# Nanobody design against a contractile injection system tube protein

Target, a bacterial contractile injection system tube protein N-terminal domain-containing protein: MAVLGSLEKMQILAYSDASFTTQLGPAFVVWINPASYTYKYKICYNNRQAQGSNGPSPDFNRIATDTVTLDLIFDGTGVVPSPNPSLLPPPNGIADQLAAFQKLVFDYNGTIHSPNYLWLSWGTLQFQCRLQSLGLDYTLFMPDGSPLRAKASCTFLGFTSEQQLAKEANNSSPDLSHLVTVKVGETLPNLCYRIYGTSLPYLRVAAVNGLSDFRNLKVGSQLLFPPLSEVPS

Starting nanobody: EVQLVESGGGLVQPGGSLTLSCAASGFTFDIYPMAWYRQAPGKKRELVAGIYVSGSTYYMDSVKGRFTISRDNAKNSVYLQMNSLRAEDTAVYYCAAVTYWGGPYVYWGQGTLVTVSS

Predicted complex (target, then binder):
Amino acid sequence: MAVLGSLEKMQILAYSDASFTTQLGPAFVVWINPASYTYKYKICYNNRQAQGSNGPSPDFNRIATDTVTLDLIFDGTGVVPSPNPSLLPPPNGIADQLAAFQKLVFDYNGTIHSPNYLWLSWGTLQFQCRLQSLGLDYTLFMPDGSPLRAKASCTFLGFTSEQQLAKEANNSSPDLSHLVTVKVGETLPNLCYRIYGTSLPYLRVAAVNGLSDFRNLKVGSQLLFPPLSEVPS
Amino acid sequence: EVQLVESGGGLVQPGGSLTLSCAASGFTFDIYPMAWYRQAPGKKRELVAGIYVSGSTYYMDSVKGRFTISRDNAKNSVYLQMNSLRAEDTAVYYCAAVTYWGGPYVYWGQGTLVTVSS
Repeated sequence: MAVLGSLEKMQILAYSDASFTTQLGPAFVVWINPASYTYKYKICYNNRQAQGSNGPSPDFNRIATDTVTLDLIFDGTGVVPSPNPSLLPPPNGIADQLAAFQKLVFDYNGTIHSPNYLWLSWGTLQFQCRLQSLGLDYTLFMPDGSPLRAKASCTFLGFTSEQQLAKEANNSSPDLSHLVTVKVGETLPNLCYRIYGTSLPYLRVAAVNGLSDFRNLKVGSQLLFPPLSEVPS
Repeated sequence: EVQLVESGGGLVQPGGSLTLSCAASGFTFDIYPMAWYRQAPGKKRELVAGIYVSGSTYYMDSVKGRFTISRDNAKNSVYLQMNSLRAEDTAVYYCAAVTYWGGPYVYWGQGTLVTVSS
């Protein structure tokens, strides 16, 4: 019985397009948050574009090649309480949960001839990606051999579409400070992602702005986003 | 936008048969358990039958052996075959998509009326 608004749940949003505009139904919201996740940064340099041009320095492709690794637990022993007794009972075991998860993240989408595009969303983790690998470790078995628990070991590979790269090249200047007026529904991690291409410096941006309650930004207030090179790592 | 549209309701005599259909759109149909609910006048809405992603089924005790739920993922449709109908089966029948994860738990259709009377 989750109390609404008390615990941020990890969500996996599936999309039919690399620009993340057409969401394929509601989010897949985990019941049990991962115990941890590993975010691995990768710096890719592309020096060919800068040579012989009057354009800016080689672009960093950090976001497009980063990975997130985490484990999800599927438990069919009584994990899902019934907050509404009229709901369809969960089946014995975990087969339906895994089938739904696999269809969302792993199976081919015939319309796009690939697995779905995914957006991992959990607080500061905002990661546009696709599944790179899925491992399933089955445990706890019924007498008939059906598993009651599985651990899904997931590696997600980040990327940026060509369309998104073109928009970022047109709109961003990492050498400039940005002064941003907070709009309805905006959060500090989302603003950092829009301005810097990553949400990771949001606590440092909060410190620069003297924010003690960065989770509840005041609509209409102005926040300073310094150049990314000036945000302490 | 999620839409669930029921059809196939109507008037039928006791002992008769009826097939309800539900067409779904606006979401990834094949990752949702689907269910039929019913609500008789003055009574609470109750679960009648469900079909899981794996294809396994659930039935309330009073309809076991008489009703059969099925789904066609290629057509984004779910069906309820109702046989040996009784007066107590008279209700508005609702198609539903069900989730067990922290968001909305049930998406409802508009309902279709089934009347069993002589």

The site on the target includes a loop at L24–W31, a loop rich in leucine and proline at S86–P91, and a helical stretch at A95–L104. Much of it is nonpolar, with charges at target D96 and K103. All structures and effects on binding described here are computed estimates, untested by experiment.

Residues are numbered sequentially along each chain and belong to the binder unless marked as the target's. Each step mutates the template, meaning the best design so far, and its mutations carry forward only if it ranks better.

## 1. P33A

What happens when alanine replaces the proline in CDR1?

The design ranks better and becomes the template. Either residue only grazes target L88, but W101 in CDR3 gains packing on target D96 and a backbone hydrogen bond with target V29. Removing the rigid proline may let neighboring loops settle differently.

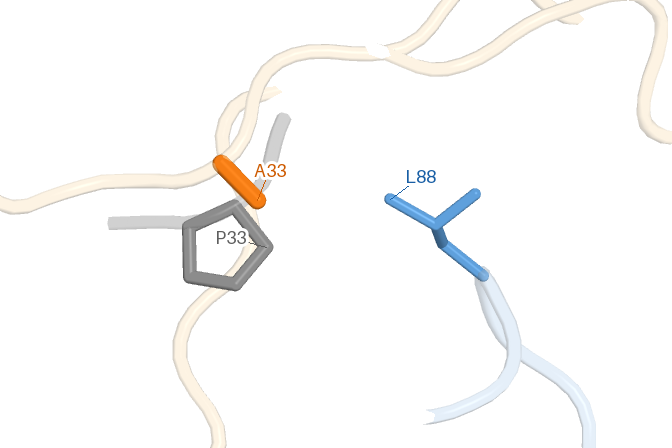
P33A beside target L88, with the old side chain in gray, the new one in orange and target residues in blue. Only one of the repeated predictions is pictured each time, with dashes for its possible hydrogen bonds; a bond that most other predictions lack is treated as absent in the text.

## 2. T28G+A33G

How does CDR1 fare with glycine at both positions?

A weaker binder is expected. T28 lightly touches target L24 and G25 in the template, as A33 does target L88, but the mutant cannot be placed reliably. The glycines may leave the loop too flexible.

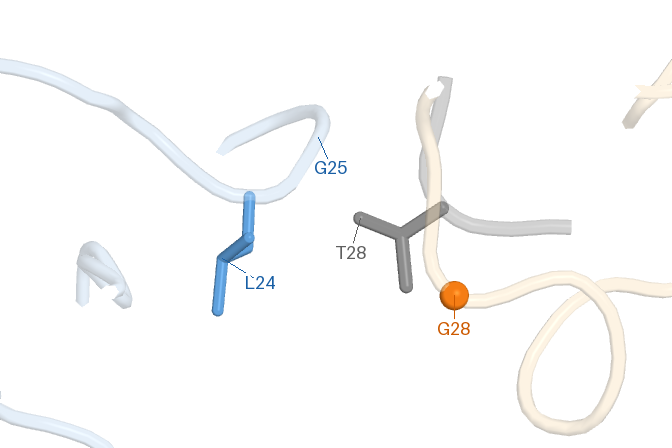
T28G with target L24 and G25.

## 3. T99S

Does removing a methyl group in CDR3 matter?

The ranking is about the same, so T99 stays. Threonine has no stable target contact, whereas the serine's backbone hydrogen-bonds to target N84. That gain may be offset by lost packing of Y100 on target P89 and P90, and of W101 on target D96.

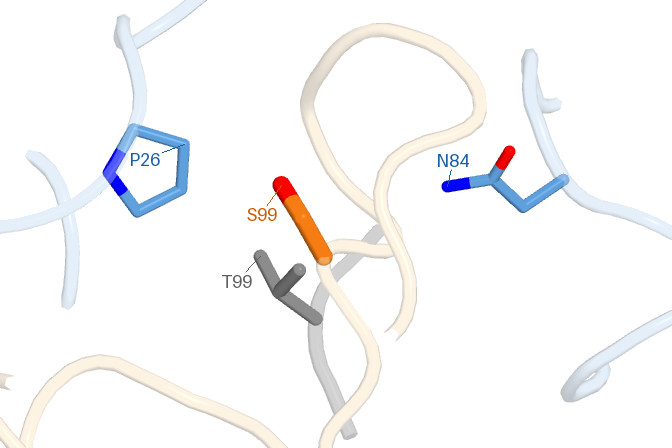
T99S with target P26 and N84.

## 4. T28L+Y105K

What follows from leucine in CDR1 and lysine in CDR3?

This pair ranks better and joins the template. L28 packs against target L24, which threonine only brushes, while K105 gives up the tyrosine's contact with target P83. V2 and Y107 take over from Y32 against target P26, Y52 leaves target D96, and W101 loses its bond to target V29. Nonpolar contact between the leucines plausibly helps, though neither mutation is tested alone.

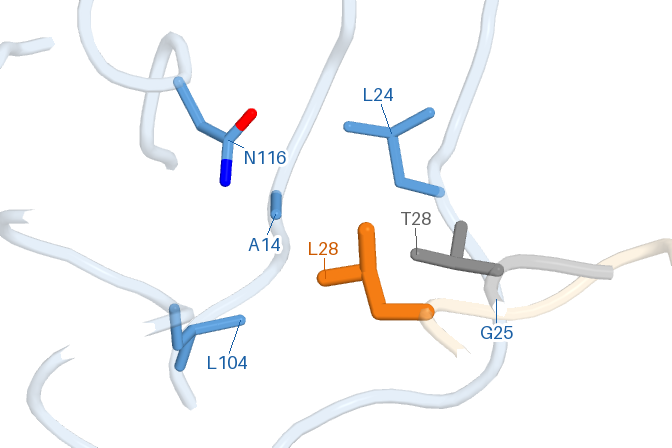
T28L with target L24, G25 and L104.

## 5. F27Q+Y32L

What if two aromatic residues in CDR1 become glutamine and leucine?

The result ranks far worse. Q27 rests on target L24, which F27 only skims, and position 32 stays marginal to target P26. Y52 regains target D96, but Y100 loses target P91 and Y107 loses target P26. These changes hardly explain so large a drop; the rings may support the loop's own shape.

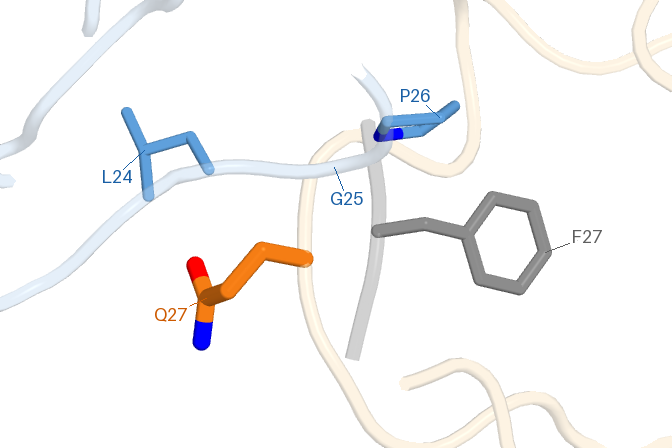
F27Q with target L24, G25 and P26.

## 6. I31V+P104Y

How does a smaller residue in CDR1 combine with a larger one in CDR3?

Predicted binding is essentially unchanged, and the template stands. Like isoleucine, V31 lies against target A100 and K103. Unlike proline, Y104 contacts target L87 and hydrogen-bonds to the backbone of target L88. Added contacts evidently do not guarantee a better rank.

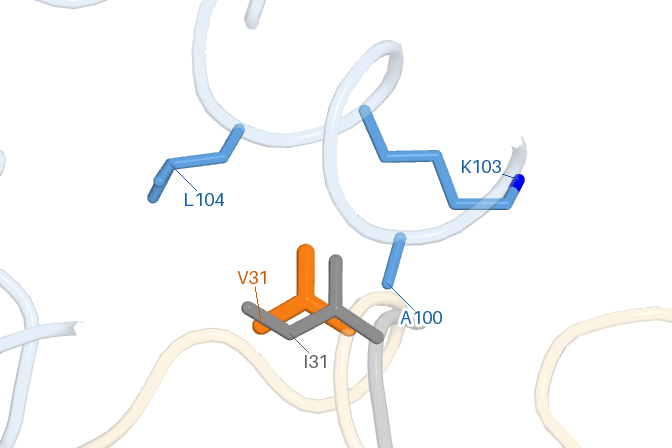
I31V with target A100, K103 and L104.

## 7. S54T+T57I

What do slightly bulkier side chains do in CDR2?

The design is expected to be a stronger binder and becomes the template. T54 keeps serine's backbone and side-chain hydrogen bonds to target D96 and adds packing on target A95 and D96. Position 57 has no lasting contact either way. Y37, L47 and Y52 also gain contacts with target L87, P89 and D96, respectively. Threonine may suit the helix by adding a methyl group while retaining the hydroxyl, but T57I could contribute indirectly.

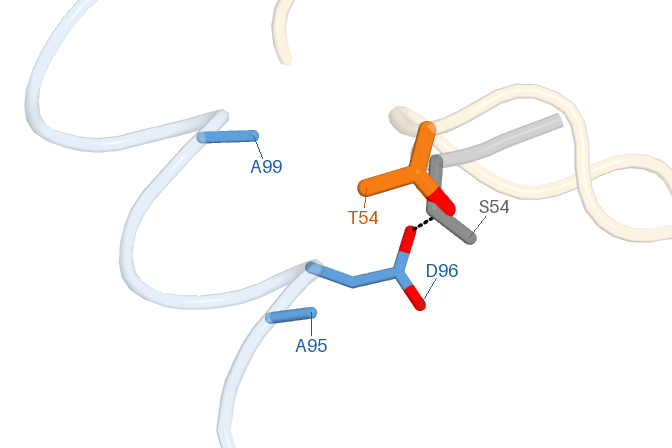
S54T with target A95, D96 and A99.

## 8. Y52D+V53A

How does CDR2 respond to aspartate and alanine?

It gives a design that ranks far worse, with no dependable binding arrangement. In the template, Y52 spans target L88, P91 and D96 and bonds to the backbone of target P89, while V53 sits against target A99, A100 and K103. Shrinking both probably removes much of this packing, and D52 may repel target D96.

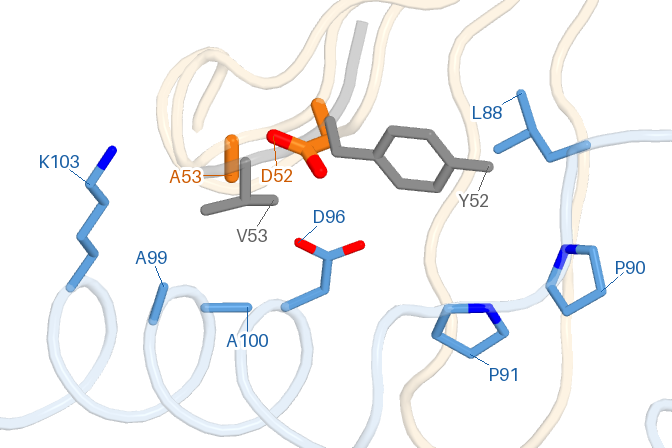
Y52D+V53A with target L88, P91, D96, A99, A100 and K103.

## 9. L28R+V98I

What comes of arginine in CDR1 and isoleucine in CDR3?

A much weaker binder is predicted. R28 trades leucine's packing on target L24 for a hydrogen bond to the backbone of target K103. I98 contacts target L88 just as valine does. Losing nonpolar contact and bringing a positive charge near lysine may be costly, although the extra bulk at 98 cannot be excluded.

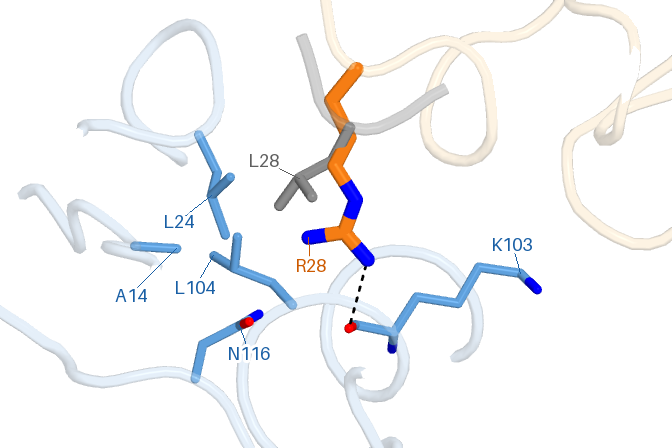
L28R with target L24, K103 and L104.

## 10. G26M+L28Y

What is the effect of enlarging two CDR1 residues?

The mutant ranks far worse. Y28 retains target L24, reaches target K103 and L104, and hydrogen-bonds to target N116 and the target K103 backbone. M26 lacks even glycine's faint contact with target G25 and P26. The binder shifts, separating V2 from target P26 and I31 from target A100, so the added bulk may force a poorer overall fit.

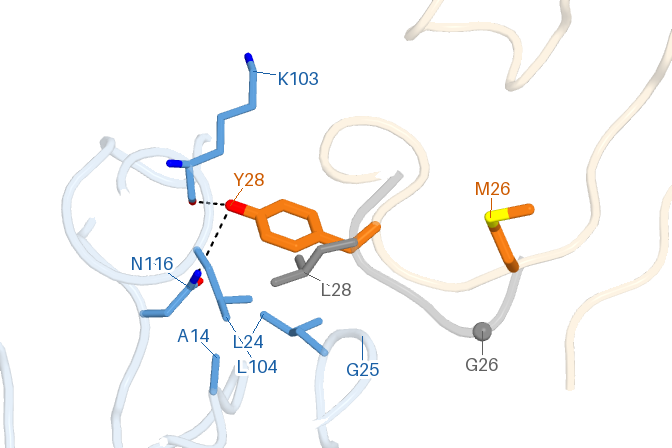
G26M+L28Y with target L24, G25, K103, L104 and N116.

## 11. Y52N+W101I

What if asparagine and isoleucine replace rings in CDR2 and CDR3?

Binding is expected to weaken. N52 hydrogen-bonds to target D96 and the target P90 backbone, but loses tyrosine's contacts with target L88, P89 and P91. I101 keeps tryptophan's contact with target F28 and adds target V30 and Q97. The smaller residues may cover this nonpolar surface less well, and either could be responsible.

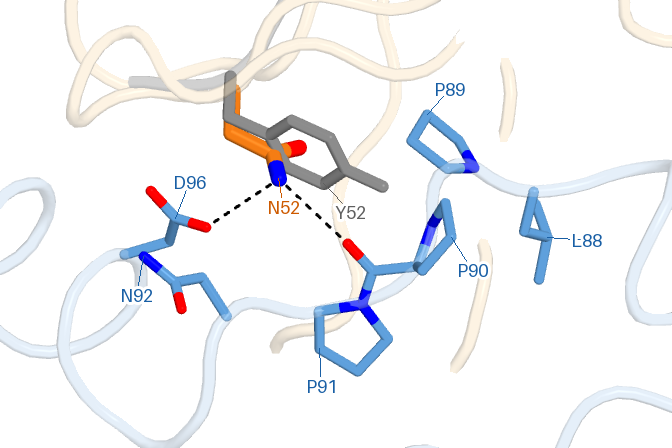
Y52N with target L88, P89, P90, P91 and D96.

## 12. Y32F+A35D

How does CDR1 fare on losing a hydroxyl and gaining an acid?

This design ranks far worse. F32 packs more closely on target P26, and position 35 moves from grazing target L88 to grazing target L87. Despite some new contacts nearby, Y52 loses target L88 and its bond to target P89, and L47 also leaves that proline. A charge beside the target's leucines is the likelier cause, though it is not tested separately.

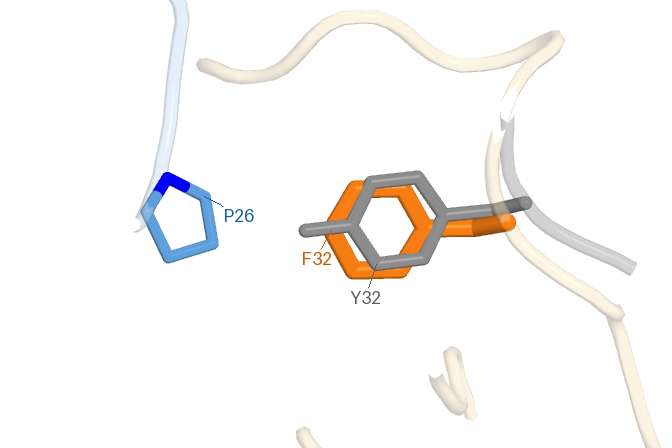
Y32F with target P26.

## 13. Y52R

What does arginine do in place of this CDR2 tyrosine?

It ranks about level, and Y52 stays. R52 gives up target L88 but preserves the bond to the target P89 backbone and the packing on target P91 and D96, while Y58 picks up target L88. Considered alongside the aspartate and asparagine variants, this suggests that reach matters more here than an aromatic ring.

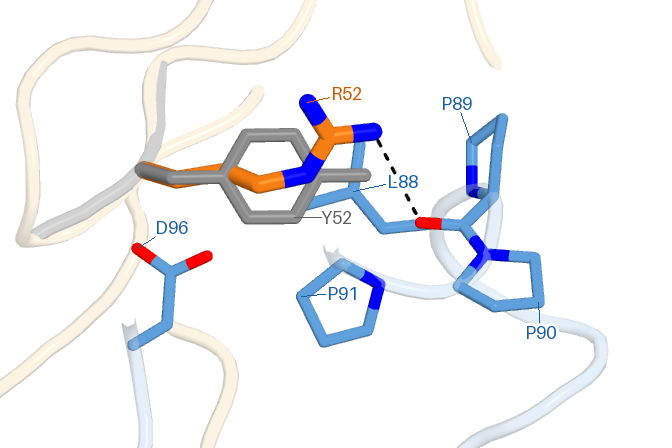
Y52R with target L88, P89, P91 and D96.

## 14. Y32F+Y100W

What happens when Y32F accompanies a larger ring in CDR3?

Expected binding hardly changes, so neither mutation is kept. F32 again settles on target P26. W100 retains packing on target L88, P89 and P90 and adds target W31 and P91, but loses tyrosine's hydrogen bond to the target L88 backbone. The gains and losses may cancel.

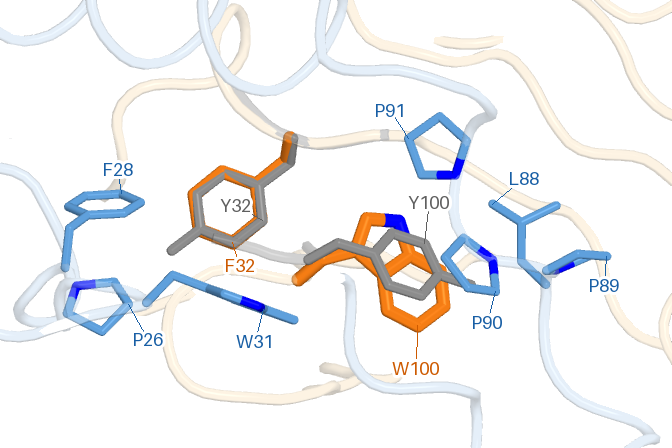
Y32F+Y100W with target P26, W31 and L88–P91.

## 15. V98R+W101L

How do arginine and leucine work together in CDR3?

The pair ranks worse and is not retained. R98 contacts target L87, whereas valine contacts target L88. L101 keeps target F28 and adds target Q97, A100, F101 and L104, but G102 loses its backbone bond to target V29. Either a charge near the nonpolar loop or the lost backbone pairing could outweigh the new packing.

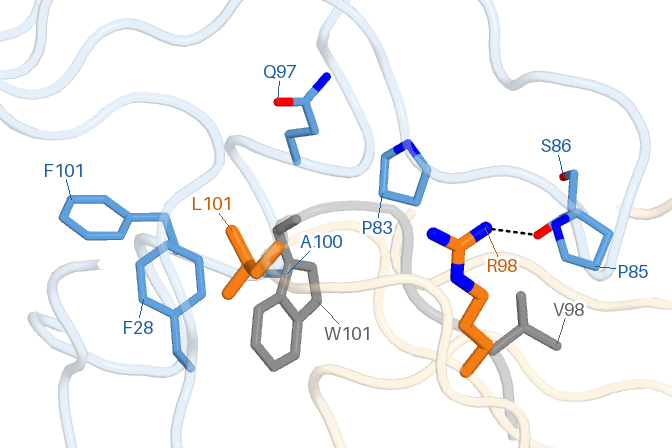
V98R+W101L with target F28, S86, Q97, A100 and F101.

## The resulting design

The best design comes from step 7 and carries T28L+P33A+S54T+T57I+Y105K. It ranks far better than the start, and its interface is predicted with confidence.

Final sequence: EVQLVESGGGLVQPGGSLTLSCAASGFLFDIYAMAWYRQAPGKKRELVAGIYVTGSIYYMDSVKGRFTISRDNAKNSVYLQMNSLRAEDTAVYYCAAVTYWGGPKVYWGQGTLVTVSS

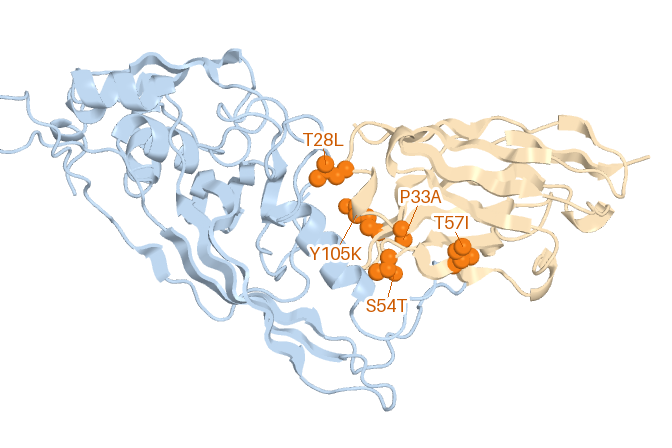
The final complex, with the target in pale blue, the binder in pale orange and side chains that differ from the start as orange spheres.

## What the predictions favor

At the target helix, the predictions favor nonpolar I31 and V53, with T54 both packing on and hydrogen-bonding to target D96. Position 52 appears to need a long side chain, tyrosine or arginine, that links this aspartate to the target's proline-rich loop. Y37, L47, Y58, V98 and Y100 cover that loop with aromatic and aliphatic surface. At the other target loop, L28 meets target L24, V2 meets target P26, W101 meets target F28, and G102 pairs with the backbone of target V29.

The cautions are tentative because they come from paired mutations. The predictions disfavor charge at 28, 35 or 98, short polar residues at 52, aliphatic replacements for W101, and a CDR1 that gains glycines, loses its rings or grows bulky at 26 and 28. They favor a close nonpolar fit that preserves the binder's placement over simply adding contacts.